The starting design is a nanobody of 125 residues, modelled against profilin, an actin-binding protein, from Aspergillus terreus. Residues are numbered sequentially along each chain, without an antibody numbering scheme. All structures are computed, and every statement about binding rests on an assessment of those predicted interfaces, with nothing measured.

Target sequence: MGAHSAVWQAAIASHDLSGVEASSAGFTLSPQELSGIAAVYQDPTSGFTNGLTIGGEKFVAIKADDRSIYGKKGKEGIVVVKAKSCVMIAHHGESVQTTNAATVVENLVDYINKYS

Starting design: QVQLQESGGGLVQAGGSLRLSCAASGRTDSVNAMGWFRQAPGKEREFVATIILIVGIAYYTDSVKGRFTISRDNAKNTVYLQMNSLKPDDTAVYYCAATEGPFRRYSSQELYAYWGQGTQVTVSS

This is the structural model for those sequences.
Amino acid sequence: MGAHSAVWQAAIASHDLSGVEASSAGFTLSPQELSGIAAVYQDPTSGFTNGLTIGGEKFVAIKADDRSIYGKKGKEGIVVVKAKSCVMIAHHGESVQTTNAATVVENLVDYINKYS
Amino acid sequence: QVQLQESGGGLVQAGGSLRLSCAASGRTDSVNAMGWFRQAPGKEREFVATIILIVGIAYYTDSVKGRFTISRDNAKNTVYLQMNSLKPDDTAVYYCAATEGPFRRYSSQELYAYWGQGTQVTVSS
């Protein structure tokens, strides 16, 4: 498997963000954190203004639209991408740029959408 | 095109631990997920755990949650199943499986196109 280390931790949540369907080890998302993601999808300005909390850490949004939310905390970042059937949430470490992690997650979401 | 080689099975006392390994070779870049199934004598093969390789997201059957951990080593094209707090009911042949298919229906053995030969795990009481 030629998998990259671009993503530190990740989870798949239900499309309505009511719960986590699966995650990497140690990556815990509270109901409050999922609600925070939903709020940014409803009003992207809140992500730029208030940020969002993922895995107990606060990130400032640098991109937020109806599909994708990218956030930063120093050199760490998060990438949240909404697929047709789920939402993928990833957290990357300091050695990875957010745009590189975003490419991985966006491509996975495209794959999910292609195969329902 | 993808070959899977399991190792690490054996005999262990109840409450003990084993670590299974599955090394993938061949056209591994197309593999999206790898996982483990098991089959006890006289039973159907059942899902144990799987991991989405690029992002590390893991799925487990309920009976092993909290006791088993699936992990990956990207550099070695290898996945591991760390099995702790083993019970006699965990006795089975454990098969490594891999898929190039979609990330849905991870517990369905029909998703997985590639299979290892199996490794015996026996948990004595």

The nanobody sits across a stretch of strands and an adjacent helix. In CDR2, I57 packs against the target's A10, A11, I12, A22 and S23, A58 forms a backbone-to-backbone hydrogen bond with the target's S23, and Y59 rests on its A22. The binder's I54 and V55 reach L108 of the helix, I54 also meets the target's V104, and L53 lies against its M1. CDR3 follows the helix, with P102 on the target's Y115 and F103 on its L108 and I112. The target's Y111 is hydrogen-bonded to the backbones of the binder's E100 and G101 and to N32 of CDR1. Each trial mutates the best design so far, called the reference, and is compared with it.

The first trial makes G56→I in CDR2, and the modelled complex suggests that binding becomes much looser. The glycine only grazes the target's S23 and S24, and the variant cannot be placed with confidence. Glycine takes little room and allows backbone angles that other residues resist, so the loop may depend on either property.

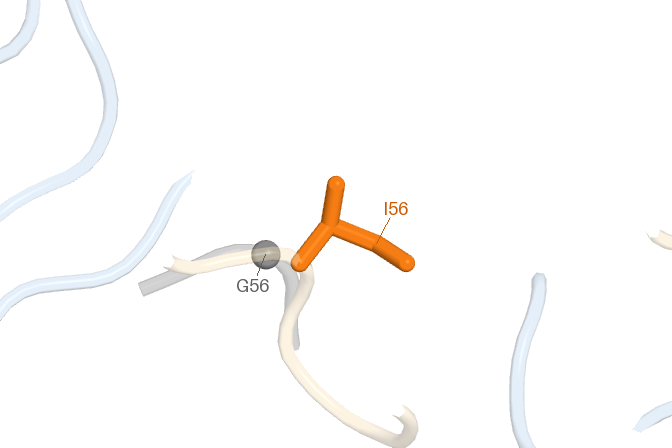
G56→I, with no target residue near enough to draw; throughout the close-ups the old side chain is gray, the new one orange and target residues blue. In every panel, a dashed line is a polar contact in that particular model; the text follows the consensus of the predictions, so the two can differ.

The second trial combines I57→V and A58→Y in CDR2 with R104→K in CDR3, and the prediction is weaker binding. No reliable pose emerges. Valine shortens the side chain lying across the target's strands, and tyrosine adds bulk where the backbone pairs with the target's S23, while the original arginine only brushes the target's S85. The loss cannot be assigned to any one mutation.

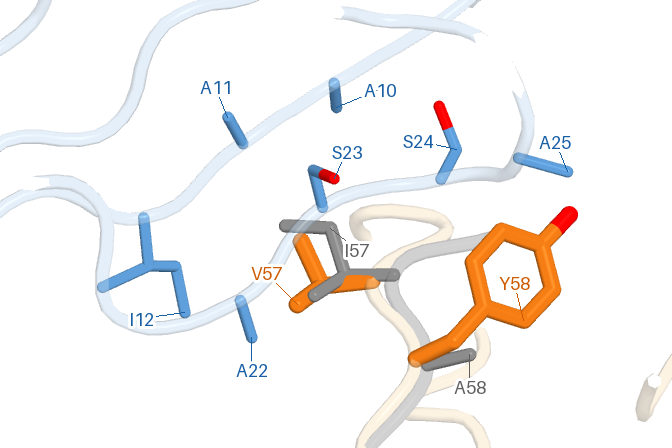
I57→V and A58→Y laid onto the reference pose, with target residues A10 to I12 and A22 to A25.

For G56→N, the computed verdict is an impaired binder, again without a dependable pose. Asparagine is polar and tolerates glycine-like backbone angles better than isoleucine does, which may be why the penalty is smaller. It still seems an inadequate substitute for glycine beside the target's S23 and S24.

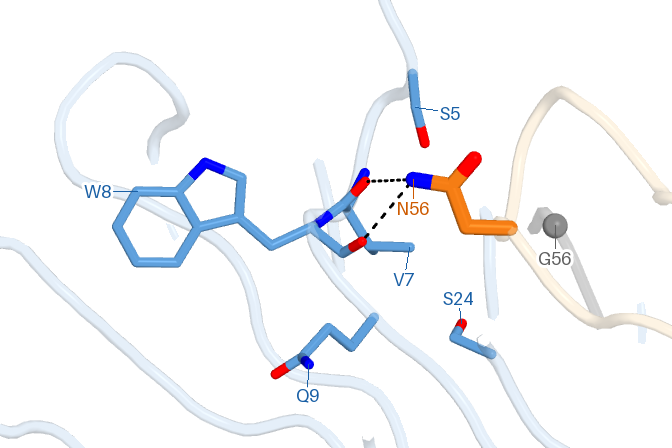
G56→N, with target residues S5, V7, W8, Q9 and S24.

The fourth trial makes G101→A in CDR3, which the model suggests greatly loosens binding. The glycine's backbone hydrogen-bonds to the target's Y111, whereas the variant has no convincing placement. Alanine retains the same backbone groups, so its methyl presumably either crowds the site or disfavors the loop conformation.

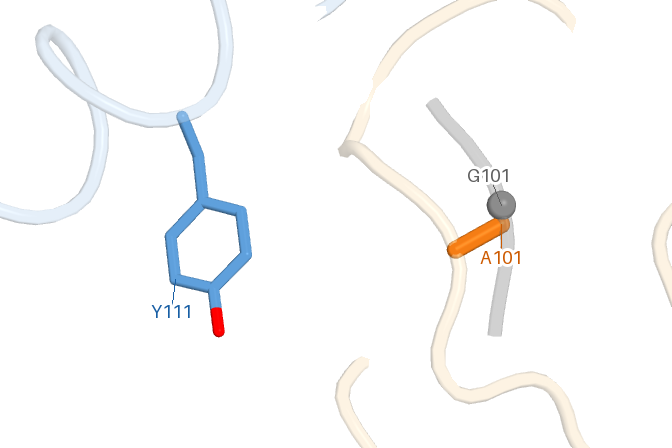
G101→A, with the target's Y111.

The mutation F103→Y, also in CDR3, is expected to strengthen binding greatly. The phenylalanine packs on the target's L108 and I112, but the tyrosine lies against Y115. The binder's P102 moves from Y115 onto L108 and Y111, and its R104 gains a hydrogen bond to the backbone of the target's S85. The added hydroxyl plausibly favors a more exposed position for the ring, letting the loop settle differently along the helix. This variant becomes the reference.

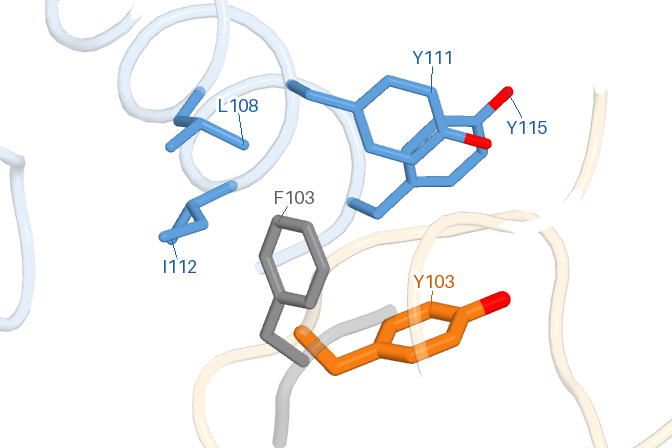
F103→Y, with target residues L108, Y111, I112 and Y115.

The sixth trial brings together I54→L, G56→F and I57→Y, and the predicted result is a severely impaired binder with no trustworthy pose. These mutations reshape the side chain on the target's V104 and L108, replace the glycine with a ring, and enlarge the residue that covers the strands. Crowding in CDR2 is a reasonable inference, although the individual effects are not separable.

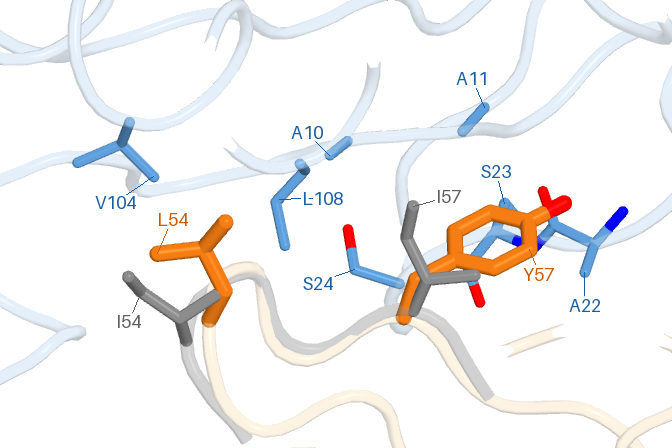
I57→Y and I54→L laid onto the reference pose, with target residues A10, A11, A22 to S24, V104 and L108.

The seventh trial joins I52→V and I54→L in CDR2 with P102→F in CDR3, and the modelled complex points to tighter binding. The phenylalanine keeps the proline's contacts with the target's L108 and Y111 and extends to M88 and I112, a hydrophobic surface well suited to an aromatic ring. Binder position 52 loses its slight contact with the target's I12, and position 54 trades packing on V104 and L108 for a backbone hydrogen bond to the target's S5. The binder's V55 shifts from L108 to M88. The wider packing at 102 is an attractive explanation, but the gain belongs to the set, and all three mutations enter the reference.

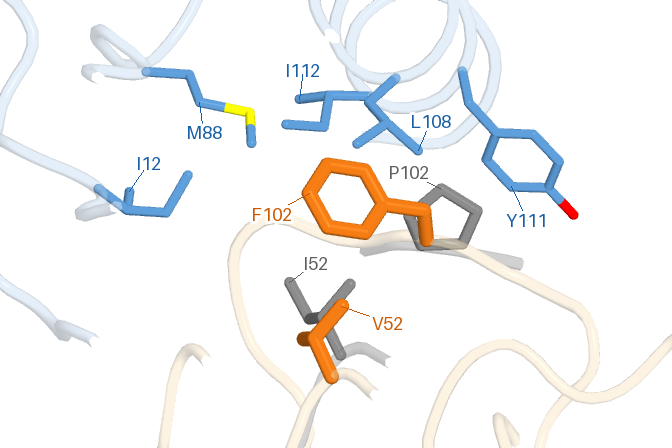
P102→F and I52→V, with target residues I12, M88, L108, Y111 and I112.

With Q109→E in CDR3, binding is expected to stay about the same. Neither residue makes a lasting contact with the target, so the new charge apparently has no partner to attract or repel. The binder's L54 picks up packing on the target's H4 without evident benefit, and the mutation is not kept.

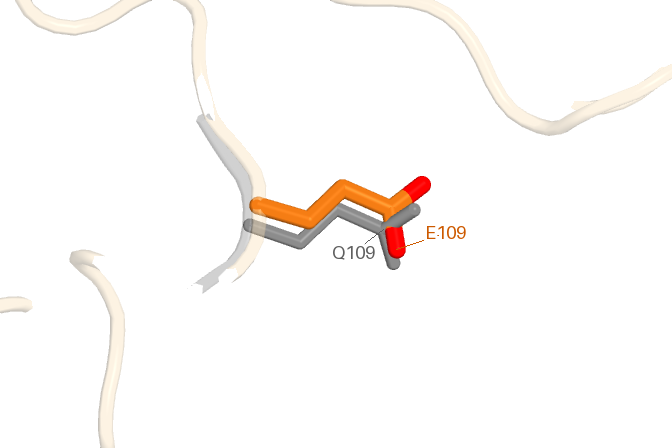
Q109→E, with no target residue near enough to draw.

For L53→N, I57→Q and Y103→D together, the computed verdict is a much poorer binder, and its pose is uncertain. The binder's L53 barely reaches the target's S5, but I57 covers the largely nonpolar strand surface and Y103 now packs on the target's Y111 and Y115. Polar or charged replacements probably serve those surfaces badly, though the trial cannot say which matters most.

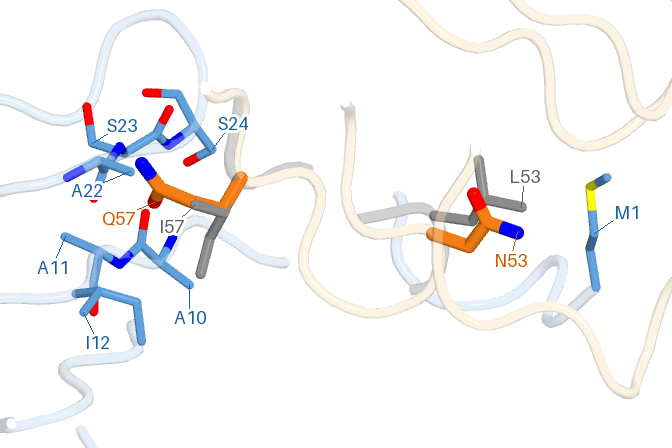
I57→Q and L53→N laid onto the reference pose, with target residues M1, A10 to I12 and A22 to S24.

The tenth trial makes F102→L, and the model indicates much looser binding. Leucine holds the target's L108 and Y111 but loses M88 and I112, while the binder's V55 returns from M88 to L108. Since leucine is also hydrophobic, the difference may lie in how its shape fits this site, although the lost contacts alone need not account for so large a change.

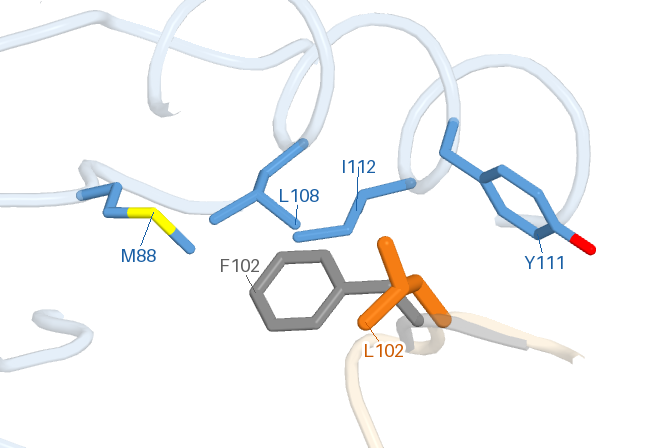
F102→L, with target residues M88, L108, Y111 and I112.

The combination of T28→S in CDR1, L54→G and Y103→R is predicted to weaken binding sharply. Binder position 28 has no steady contact in either form. The glycine at 54 loses the backbone hydrogen bond to the target's S5, and the binder's V55 leaves the target's A10. Arginine at 103 still lies on the target's Y115 but no longer on Y111. A more mobile CDR2 and the loss of the aromatic ring could both contribute.

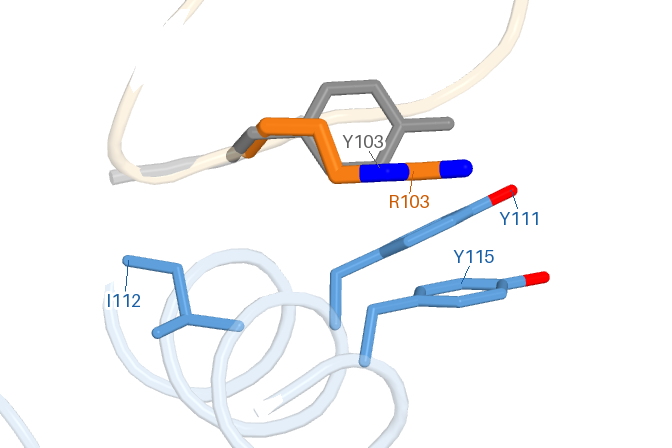
Y103→R, with target residues Y111, I112 and Y115.

The twelfth trial makes G56→H, and the modelled verdict is an impaired binder. Where glycine only skims the target's S23 to A25, the histidine and the neighboring V55 both form backbone hydrogen bonds to the target's S24. These added contacts do not explain the loss, which may reflect a cost of rearranging the loop.

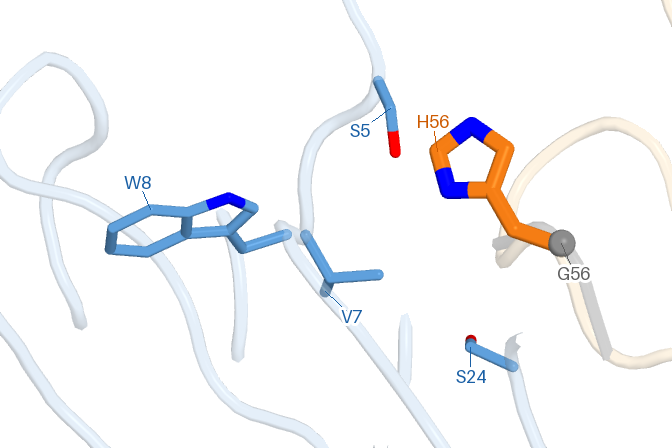
G56→H, with target residues S5, V7, W8 and S24.

For G56→V, the modelled complex suggests looser binding. The same backbone hydrogen bonds to the target's S24 appear, and the binder's V55 also packs on the target's L108. Polar, aromatic and aliphatic replacements have all fared worse at this position, which suggests that what matters is the absence of a side chain.

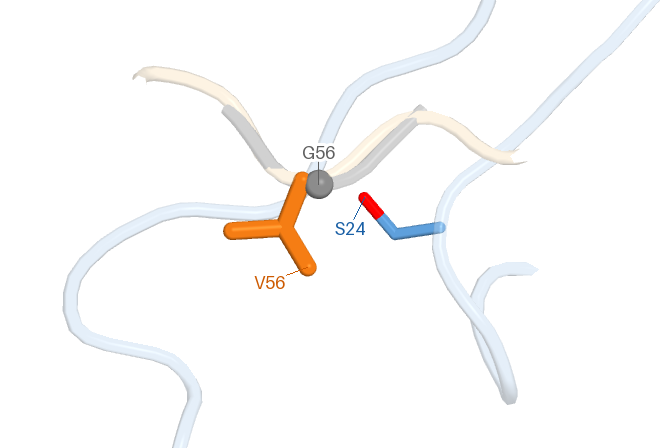
G56→V, with the target's S24.

The mutation R104→H in CDR3 is expected to strengthen binding. In the reference, the arginine forms a salt bridge with the target's E21, hydrogen-bonds to the backbone of S85 and packs on S85 and C86. Histidine keeps that packing and hydrogen-bonds to both E21 and S85. The salt bridge is thus dispensable in the model, perhaps because a compact ring serves the same partners with less flexibility to lose. The histidine is carried into the reference.

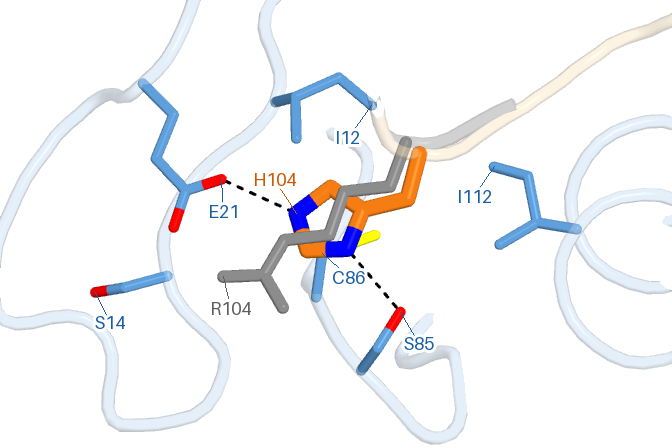
R104→H, with target residues I12, S14, E21, S85, C86 and I112.

For F102→V, the computed verdict is an equivalent binder. In the current reference the phenylalanine packs only on the target's L108 and Y111, and valine keeps both while adding I112. The binder's L54 and V55 gain the target's V104 and L108, respectively, while Y103 loses Y111. A ring is therefore not essential here, and size alone cannot explain the leucine result. The branching of the side chain may matter, as may the different reference, which now carries H104. The phenylalanine is retained.

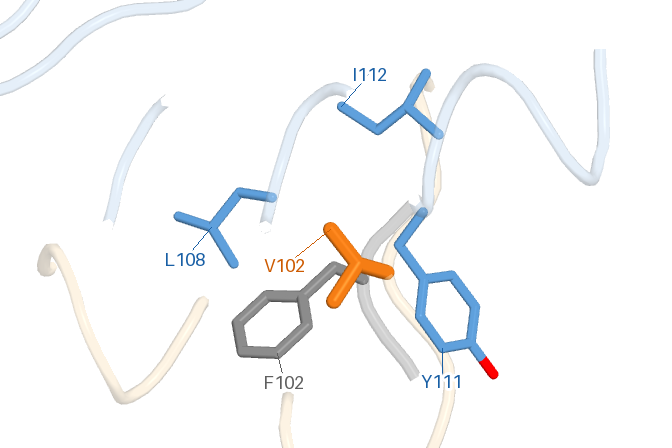
F102→V, with target residues L108, Y111 and I112.

The best design overall is the one from the R104→H trial, which carries I52→V, I54→L, P102→F, F103→Y and R104→H. Its interface is modelled with confidence, and it is predicted to bind far better than the starting design.

Final design: QVQLQESGGGLVQAGGSLRLSCAASGRTDSVNAMGWFRQAPGKEREFVATIVLLVGIAYYTDSVKGRFTISRDNAKNTVYLQMNSLKPDDTAVYYCAATEGFYHRYSSQELYAYWGQGTQVTVSS

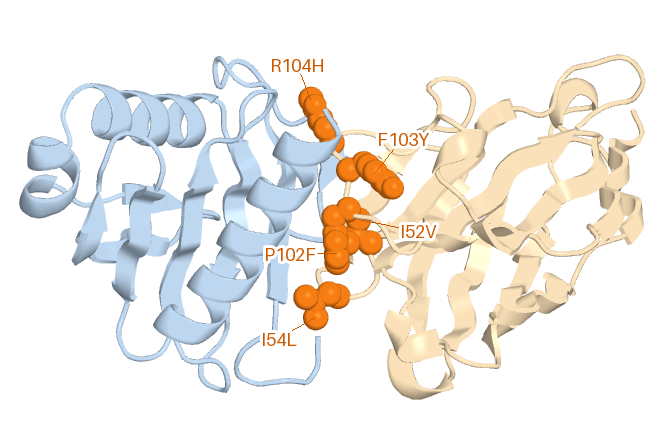
The whole final complex, with the target in pale blue, the binder in pale orange and the side chains that differ from the start as orange spheres.

The predictions favor a binder that holds the target's strands with CDR2 and its helix with CDR3. On the strands, the binder's V55 packs on W8 and A10, I57 covers A10 to I12, A22 and S23, A58 pairs its backbone with S23, and Y59 rests on A22. This nonpolar packing appears worth preserving, although I57 and A58 are only ever changed alongside other residues. On the helix, the models favor phenylalanine or valine at binder position 102 against L108 and Y111, and tyrosine at 103 against Y111 and Y115. At binder position 104 they prefer histidine to arginine as a hydrogen-bonding partner for the target's E21 and S85. They disfavor replacing the binder's G56 or G101, leucine at 102 in the setting tested, and combinations that put a charge at 103 or make 57 smaller, bulkier or polar.